A binder for this site has to satisfy two kinds of chemistry at once. The target, a GGDEF domain-containing protein from Microbacterium, presents exposed hydrophobic side chains, which favor burial, close to arginines and glutamates, which need water or a charged partner.

Target sequence: MPRTPSAPRPDPRVAVLGDPLPCLRELRAHPEAESFADVAEVCGGHSGAVVGVDATAAHTRAELRVQLRLLGDLGEELCRRLPRLEHLIVLVHRIALDAEEVRRECDTAARRIHTRLEQAGGRSVIVTAVLTDGCDDYARLAERVLARSRQAESLDAGVALMWREIAHTPIGMVAANDYL

Starting 93-residue minibinder: MKPIEDLNPEERKERLIIYLKLYKAWLEEIVELGDDPEKTFKNVKYNFNKIQENFPDETTSEKFKEIGKLVENPSLESLKKIIEILEEILEEQ

Co-folded model of the target and the binder:
């Protein structure tokens, strides 16, 4: 049972896990991120969790919904392992399904997962899905994700966004505009 | 979340404060990352105007008028000044 020796350093802001998407390369290298191979290894004071979802094998909405439902299970486990978790951020890799259908499914799933975590454990976790279609600036994506994870207050509780919407405007600003 | 038209004055103020904090954090990011202000100011201006459109009675002070002038002048200096003014507005809360 390991214990911090004298003055433990704070854990990095985000825990990174899930599918090893290429767009996560810059975030995985970032000093504010710590990567885990498996949720069973996740522990610490991370306030954000970033999960890669490779949805390229999902050819139907039903198959996508299965992946999104498993994400809810993962969210509950992350809440148990990360007592300070405030943000769950999901990066969804490009798939063959219609982009607007995927966005709607992810948007619905993000809200459902938020509600689920609140009902299951009393945890208020903001859930954000980002469809990474067209993203060629992985350093910018990492900064968008980290900025979202730092957000202490939010008007939204769950949202799905396309990369093109956040390439030049932060996730928090785009999400908040839907509440005007 | 309630539609903005259903908010009482205190709830409107709280929502505006959240928007201003997000907006300020974005401008700080632009400065920190060294993004070109001329490339970003179309969106910076657009989002300030949207805040004023949705909070017309709450954004009439001289400080907000000064921000409105500054979003017309894309520069690092303008961004830093807007950030300072936003800090002042938020401290008054």
């Amino acid at each position: 049972m390991p214990r911090t020796p004298s003055a433990p350093r704070p854990d990095p802001r985000v825990a990174v896990l899930g599918d090893p998407l290429p767009c996560l390369r810059e975030l995985r290298a970032h000093p504010e991120a710590e990567s885990f191979a498996d949720v069973a290894e996740v522990c610490g004071g991370h306030s954000g969790a970033v999960v890669g979802v490779d949805a390229t094998a999902a050819h139907t909405r039903a198959e996508l919904r299965v992946q999104l439902r498993l994400l809810g299970d993962l969210g509950e486990e992350l809440c148990r392992r990360l007592p300070r978790l405030e943000h769950l951020i999901v990066l969804v890799h490009r798939i063959a399904l219609d982009a607007e259908e995927v966005r709607r499914e992810c948007d619905t799933a993000a809200r459902r997962i938020h509600t689920r975590l609140e009902q299951a454990g009393g945890r208020s976790v903001i859930v954000t899905a980002v469809l990474t279609d067209g993203c060629d600036d992985y350093a910018r994506l990492a900064e968008r994700v980290l900025a979202r994870s730092r957000q202490a207050e939010s008007l939204d509780a769950g949202v799905a966004l396309m990369w093109r919407e956040i390439a030049h405007t932060p996730i928090g600003m785009v999400a908040a505009n839907d509440y005007l | 979340m309630k539609p903005i038209e259903d908010l009482n004055p205190e709830e409107r103020k709280e929502r505006l404060i959240i928007y201003l904090k997000l907006y300020k954090a974005w401008l700080e990011e632009i400065v920190e990352l060294g993004d070109d202000p001329e490339k970003t100011f179309k969106n910076v201006k657009y989002n300030f105007n949207k805040i004023q459109e949705n909070f017309p009675d709450e954004t009439t002070s001289e400080k907000f008028k000064e921000i409105g002038k500054l979003v017309e002048n894309p520069s690092l200096e303008s961004l830093k000044k807007i950030i300072e003014i936003l800090e002042e507005i938020l401290e008054e809360q």

Every structure and binding outcome described here was predicted by computation, not measured.

The binder's first helix initially ran from the target's Leu155 and Tyr179 past Met173 toward Glu143 and Arg144, while its second helix met Asn177 and Leu180. Each mutant was made from the running best and compared with it.

## Mutant 1: position 35

Changing binder aspartate 35 to leucine made predicted affinity fall sharply. From its loop, Asp35 had formed a salt bridge with the target's Arg140. Leucine cannot pair with that positive charge, a plausible cause, although the mutant gave no reliable pose to inspect.

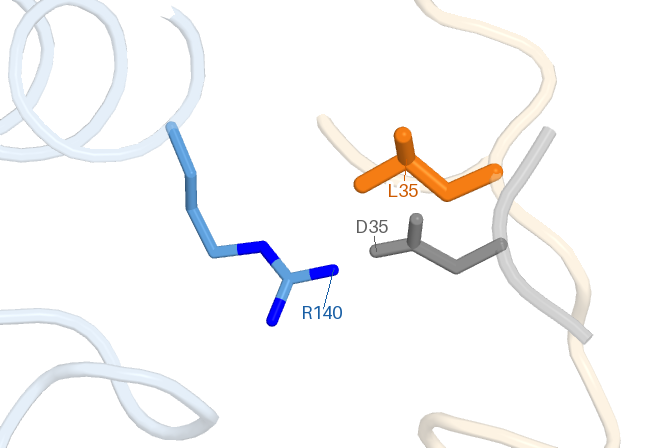
Aspartate 35 to leucine near Arg140, with the old side chain gray, the new one orange and the target blue. The close-ups each come from a single predicted structure, whose polar contacts are dashed; the text counts only contacts that most of the models share.

## Mutant 2: positions 33 and 43

Substituting leucine 33 to phenylalanine and asparagine 43 to methionine left predicted affinity essentially unchanged. On helix 1, Phe33 lost the contact Leu33 had made with the target's Glu143. On helix 2, Met43 only grazed the target's His168 and Thr169, as asparagine had, while binder Lys39 newly met His168. Gains and losses may have cancelled, and neither substitution was kept.

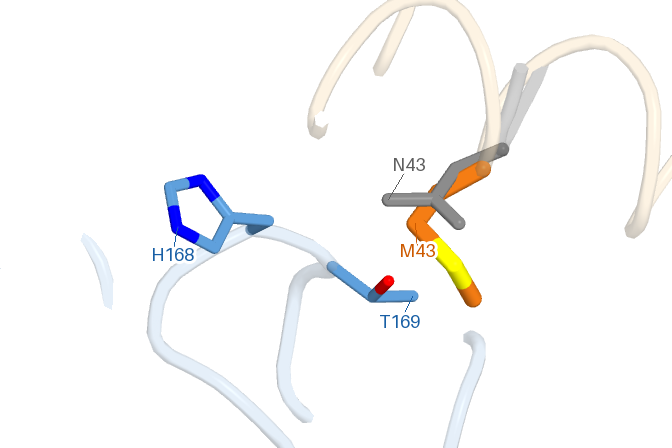
Asparagine 43 to methionine, with the target's His168 and Thr169.

## Mutant 3: position 18

Isoleucine 18 to asparagine gave a poorer predicted binder. This helix 1 isoleucine had rested against the target's Glu153 and Leu155, whereas asparagine reached only Leu155. Binder Leu33 and Lys50 also lost their contacts. A polar amide is probably an inferior cover for a hydrophobic leucine.

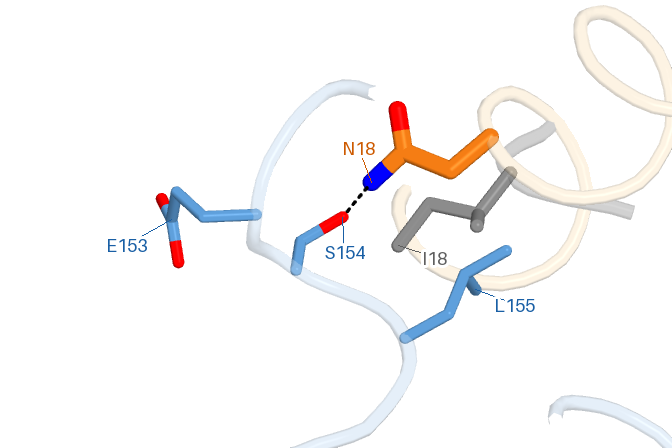
Isoleucine 18 to asparagine, with the target's Glu153, Ser154 and Leu155.

## Mutant 4: position 1

With methionine 1 to lysine, the modelled interface was about as good as before. At the binder's N-terminus, both side chains lay against the target's Leu155 and Tyr179. Lysine's hydrocarbon stem could presumably stand in for methionine. The running best stayed the same.

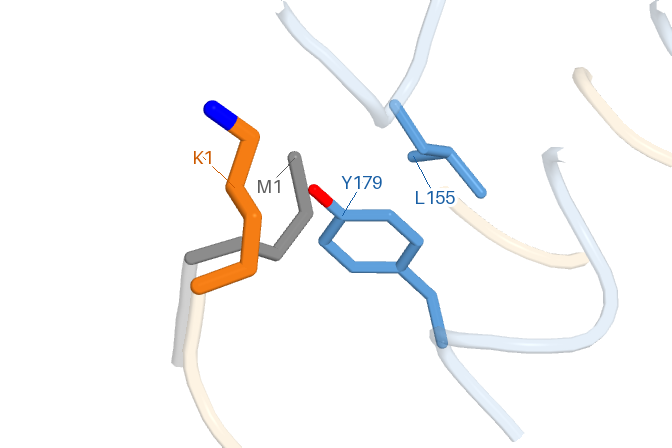
Methionine 1 to lysine, with the target's Leu155 and Tyr179.

## Mutant 5: position 1

Methionine 1 to arginine made no appreciable difference to predicted affinity and was not retained. Arginine preserved the packing on the target's Leu155 and Tyr179 and added a hydrogen bond to the Leu155 backbone. Such a bond may gain little at a chain end, where water competes for it.

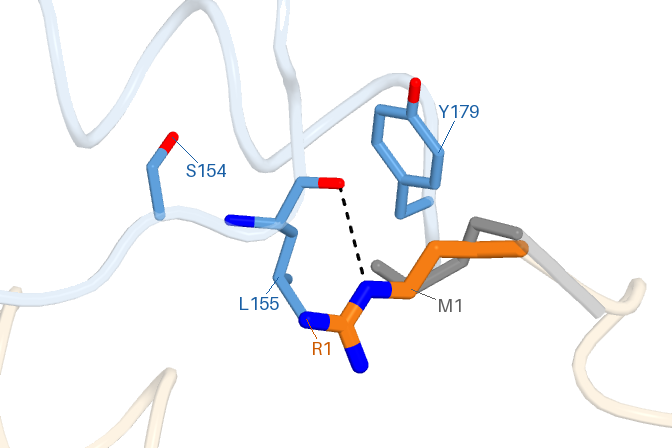
Methionine 1 to arginine, with the target's Ser154, Leu155 and Tyr179.

## Mutant 6: position 47

The modelled interface deteriorated on changing asparagine 47 to arginine. From helix 2, Asn47 had touched the target's Met173 and hydrogen-bonded to Asn177. Arginine kept only the Met173 contact. Binder Tyr19 gained a contact with Met173, but Leu33 and Lys50 lost theirs with the target. The short amide probably suited this spacing better than a long, charged side chain.

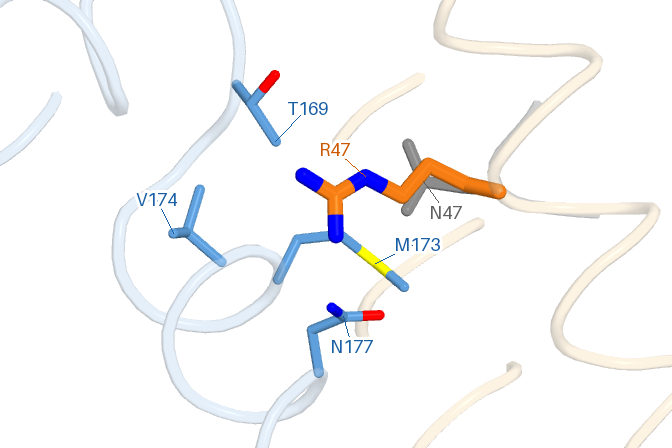
Asparagine 47 to arginine, with the target's Thr169, Met173, Val174 and Asn177.

## Mutant 7: position 32

Glutamate 32 to lysine raised predicted affinity, and the mutant became the running best. Neither residue at this helix 1 position had a persistent contact with the target, so the contacts do not explain the gain. Reversing the charge might have altered longer-range electrostatics or the binder's own helix.

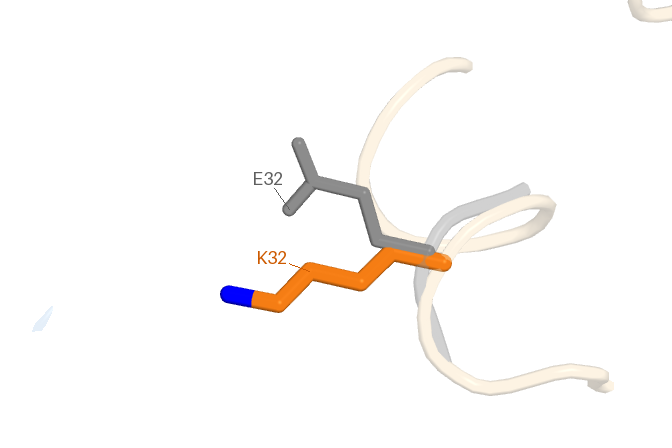
Glutamate 32 to lysine, with no target residue near enough to be drawn.

## Mutant 8: positions 1 and 19

Combining methionine 1 to leucine with tyrosine 19 to glutamine produced a much poorer predicted binder. Leu1 kept the contacts with the target's Leu155 and Tyr179 and added Asp156. On helix 1, Gln19 still touched the target's Ala176 and Leu180, but lacked tyrosine's packing on Leu155 and its hydrogen bonds to the backbone of Ala176 and Leu180.

Binder Arg15 also lost its hydrogen bond to the target's Tyr179 backbone, and binder Lys50 its contact with Leu180. Since position 1 had tolerated other residues, removing the tyrosine is the likelier cause, though it was never tested alone.

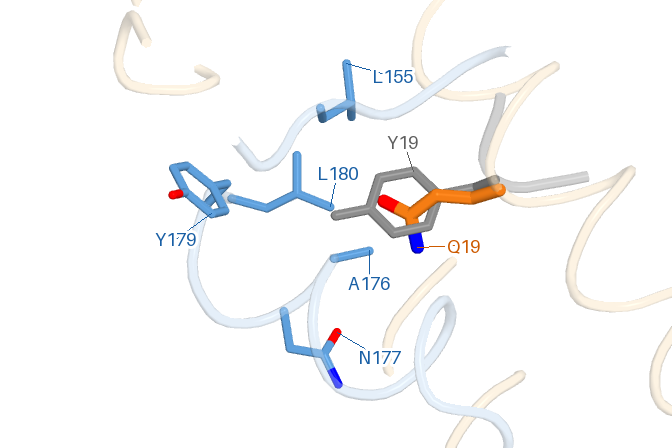
Tyrosine 19 to glutamine, with the target's Leu155, Ala176, Asn177, Tyr179 and Leu180.

## Mutant 9: positions 33 and 54

Predicted affinity fell steeply with leucine 33 to phenylalanine plus asparagine 54 to aspartate. Leu33 had contacted the target's Glu143, and Asn54, on helix 2, its Leu180. The mutant could not be placed with confidence, so its contacts are unknown. Phe33 had been tolerated in mutant 2, which casts suspicion on a negative charge beside hydrophobic Leu180, but this pair cannot settle the question.

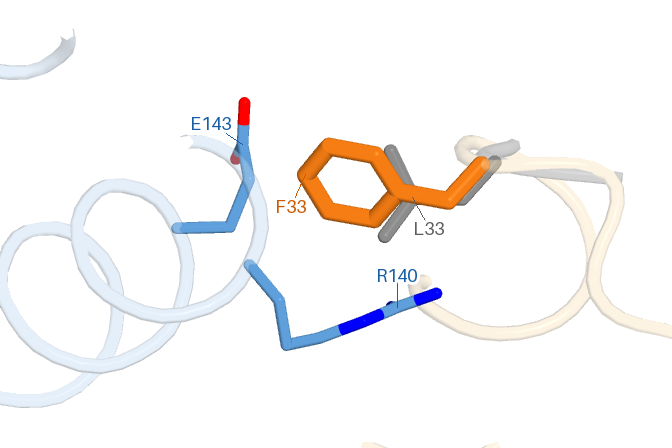
Leucine 33 to phenylalanine, overlaid on the earlier design's pose, with the target's Arg140 and Glu143.

## Mutant 10: position 43

Asparagine 43 to tyrosine greatly improved the modelled interface and was carried forward alongside Lys32. Where asparagine had only brushed the target's His168 and Thr169, tyrosine packed against His168. A broad, rigid ring probably bridged a gap that the small amide, and the flexible methionine of mutant 2, had left open.

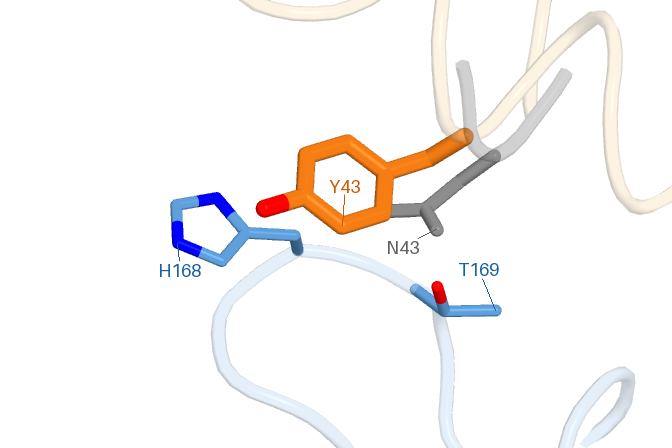
Asparagine 43 to tyrosine, with the target's His168 and Thr169.

## Mutant 11: position 18

Isoleucine 18 to asparagine, now in the Tyr43 background, again lowered predicted affinity. Both residues touched the target's Leu155, but the mutant lost the salt bridge between binder Lys21 and target Glu153. The same result in two backgrounds strengthens the inference that this position favors a hydrophobic side chain.

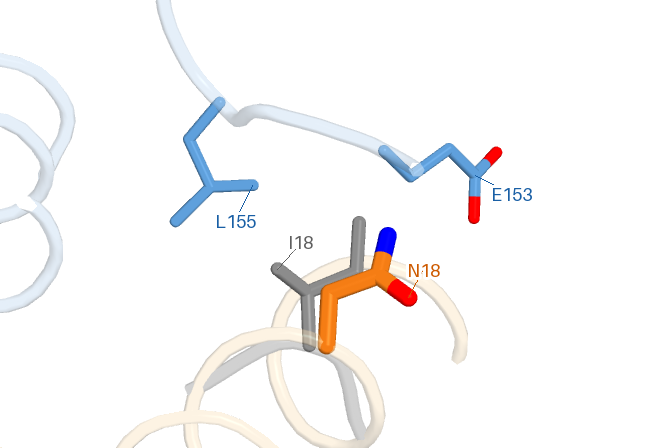
Isoleucine 18 to asparagine, with the target's Glu153 and Leu155.

## Mutant 12: position 35

Changing aspartate 35 to isoleucine made a far poorer predicted binder. The salt bridge to the target's Arg140 disappeared, and isoleucine found no lasting contact in its place. With leucine and isoleucine faring alike, the missing carboxylate is the simplest explanation, although aspartate may also have helped shape the binder's loop.

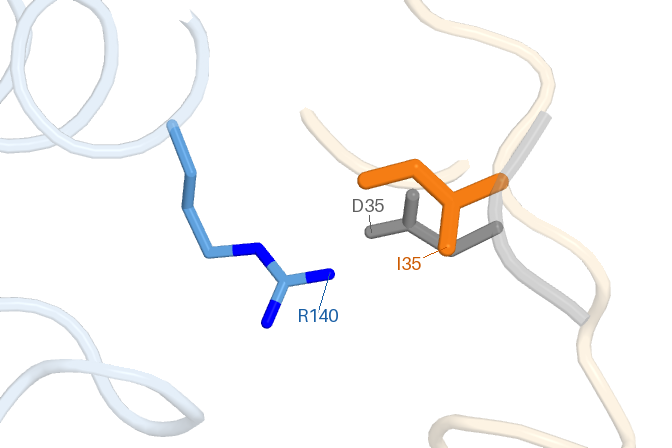
Aspartate 35 to isoleucine, with the target's Arg140.

## Mutant 13: positions 4 and 22

Predicted affinity rose with isoleucine 4 to glycine and leucine 22 to valine, and both entered the running best. In the N-terminal loop, Gly4 gave up isoleucine's contact with the target's Leu180. On helix 1, Val22 met the target's Gly172 and Met173, whereas leucine had leaned on Gln151.

Binder Ile18 gained a contact with the target's Ser154, and binder Tyr19 gained packing on Met173 and a hydrogen bond to Asn177. Binder Met1 lost its contacts, and Arg15 its hydrogen bond to the target's Tyr179 backbone. Smaller side chains may have let the helix settle differently, but neither substitution can be credited alone.

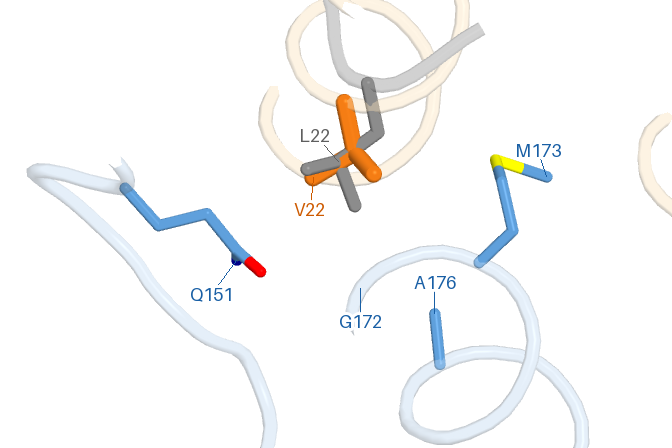
Leucine 22 to valine, with the target's Gln151, Gly172, Met173 and Ala176.

## Mutant 14: position 21

Lysine 21 to arginine yielded a comparable predicted binder, so lysine stayed. Either residue formed a salt bridge from helix 1 to the target's Glu153, suggesting that both cations served equally well.

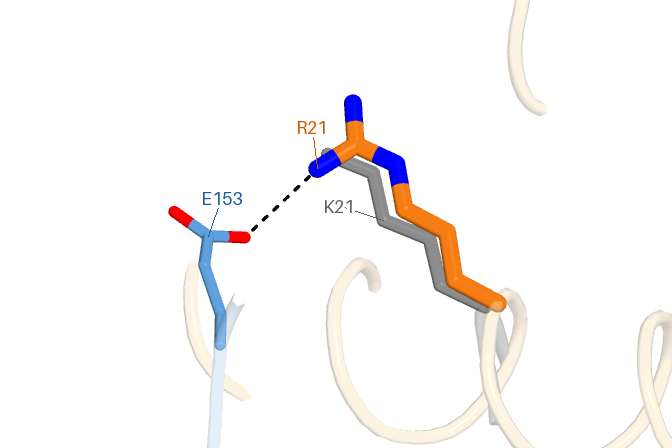
Lysine 21 to arginine, with the target's Glu153.

## Mutant 15: position 33

With leucine 33 to aspartate, the modelled interface deteriorated. Leucine had packed against the target's Glu143, and aspartate put a second negative charge beside it. Repulsion probably outweighed a new salt bridge between binder Glu29 and target Arg150.

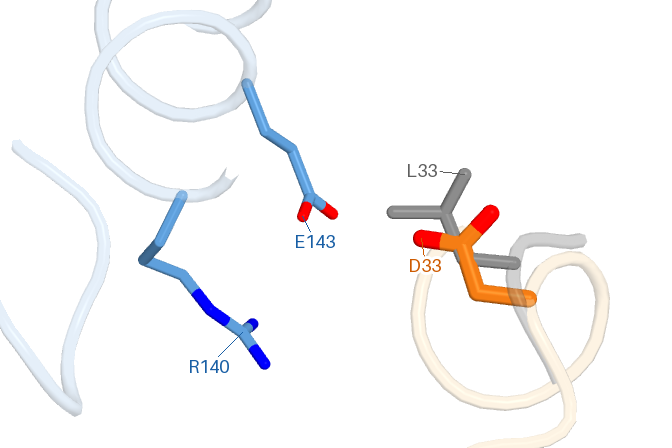
Leucine 33 to aspartate, with the target's Arg140 and Glu143.

## What the target wants

The best design overall was mutant 13, carrying isoleucine 4 to glycine, leucine 22 to valine, glutamate 32 to lysine and asparagine 43 to tyrosine. It was a much better predicted binder than the start, with a confidently modelled interface.

Final sequence: MKPGEDLNPEERKERLIIYLKVYKAWLEEIVKLGDDPEKTFKYVKYNFNKIQENFPDETTSEKFKEIGKLVENPSLESLKKIIEILEEILEEQ

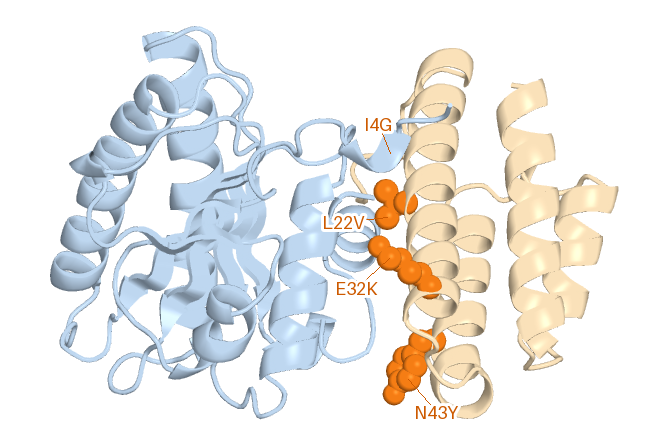
The final complex, with the target pale blue, the binder pale orange and side chains that differ from the start as orange spheres.

The predictions favor a nonpolar and aromatic center, with binder Ile18 against the target's Leu155 and binder Tyr19 spanning Met173, Ala176, Asn177 and Leu180. Binder Val22, Tyr23 and Trp26 also covered Met173, though the last two were never varied. Around this center, they favor tyrosine at binder position 43 for His168, a short amide at 47 for Asn177, aspartate at 35 for Arg140, and either lysine or arginine at 21 for Glu153. Lysine was preferred to glutamate at 32 for unclear reasons, while position 1 was permissive.

The predictions argue against an aliphatic residue at binder position 35, asparagine at 18, arginine at 47, and a negative charge at 33 beside the target's Glu143. Glutamine at 19 and aspartate at 54 also look best avoided, though each appeared only with another substitution.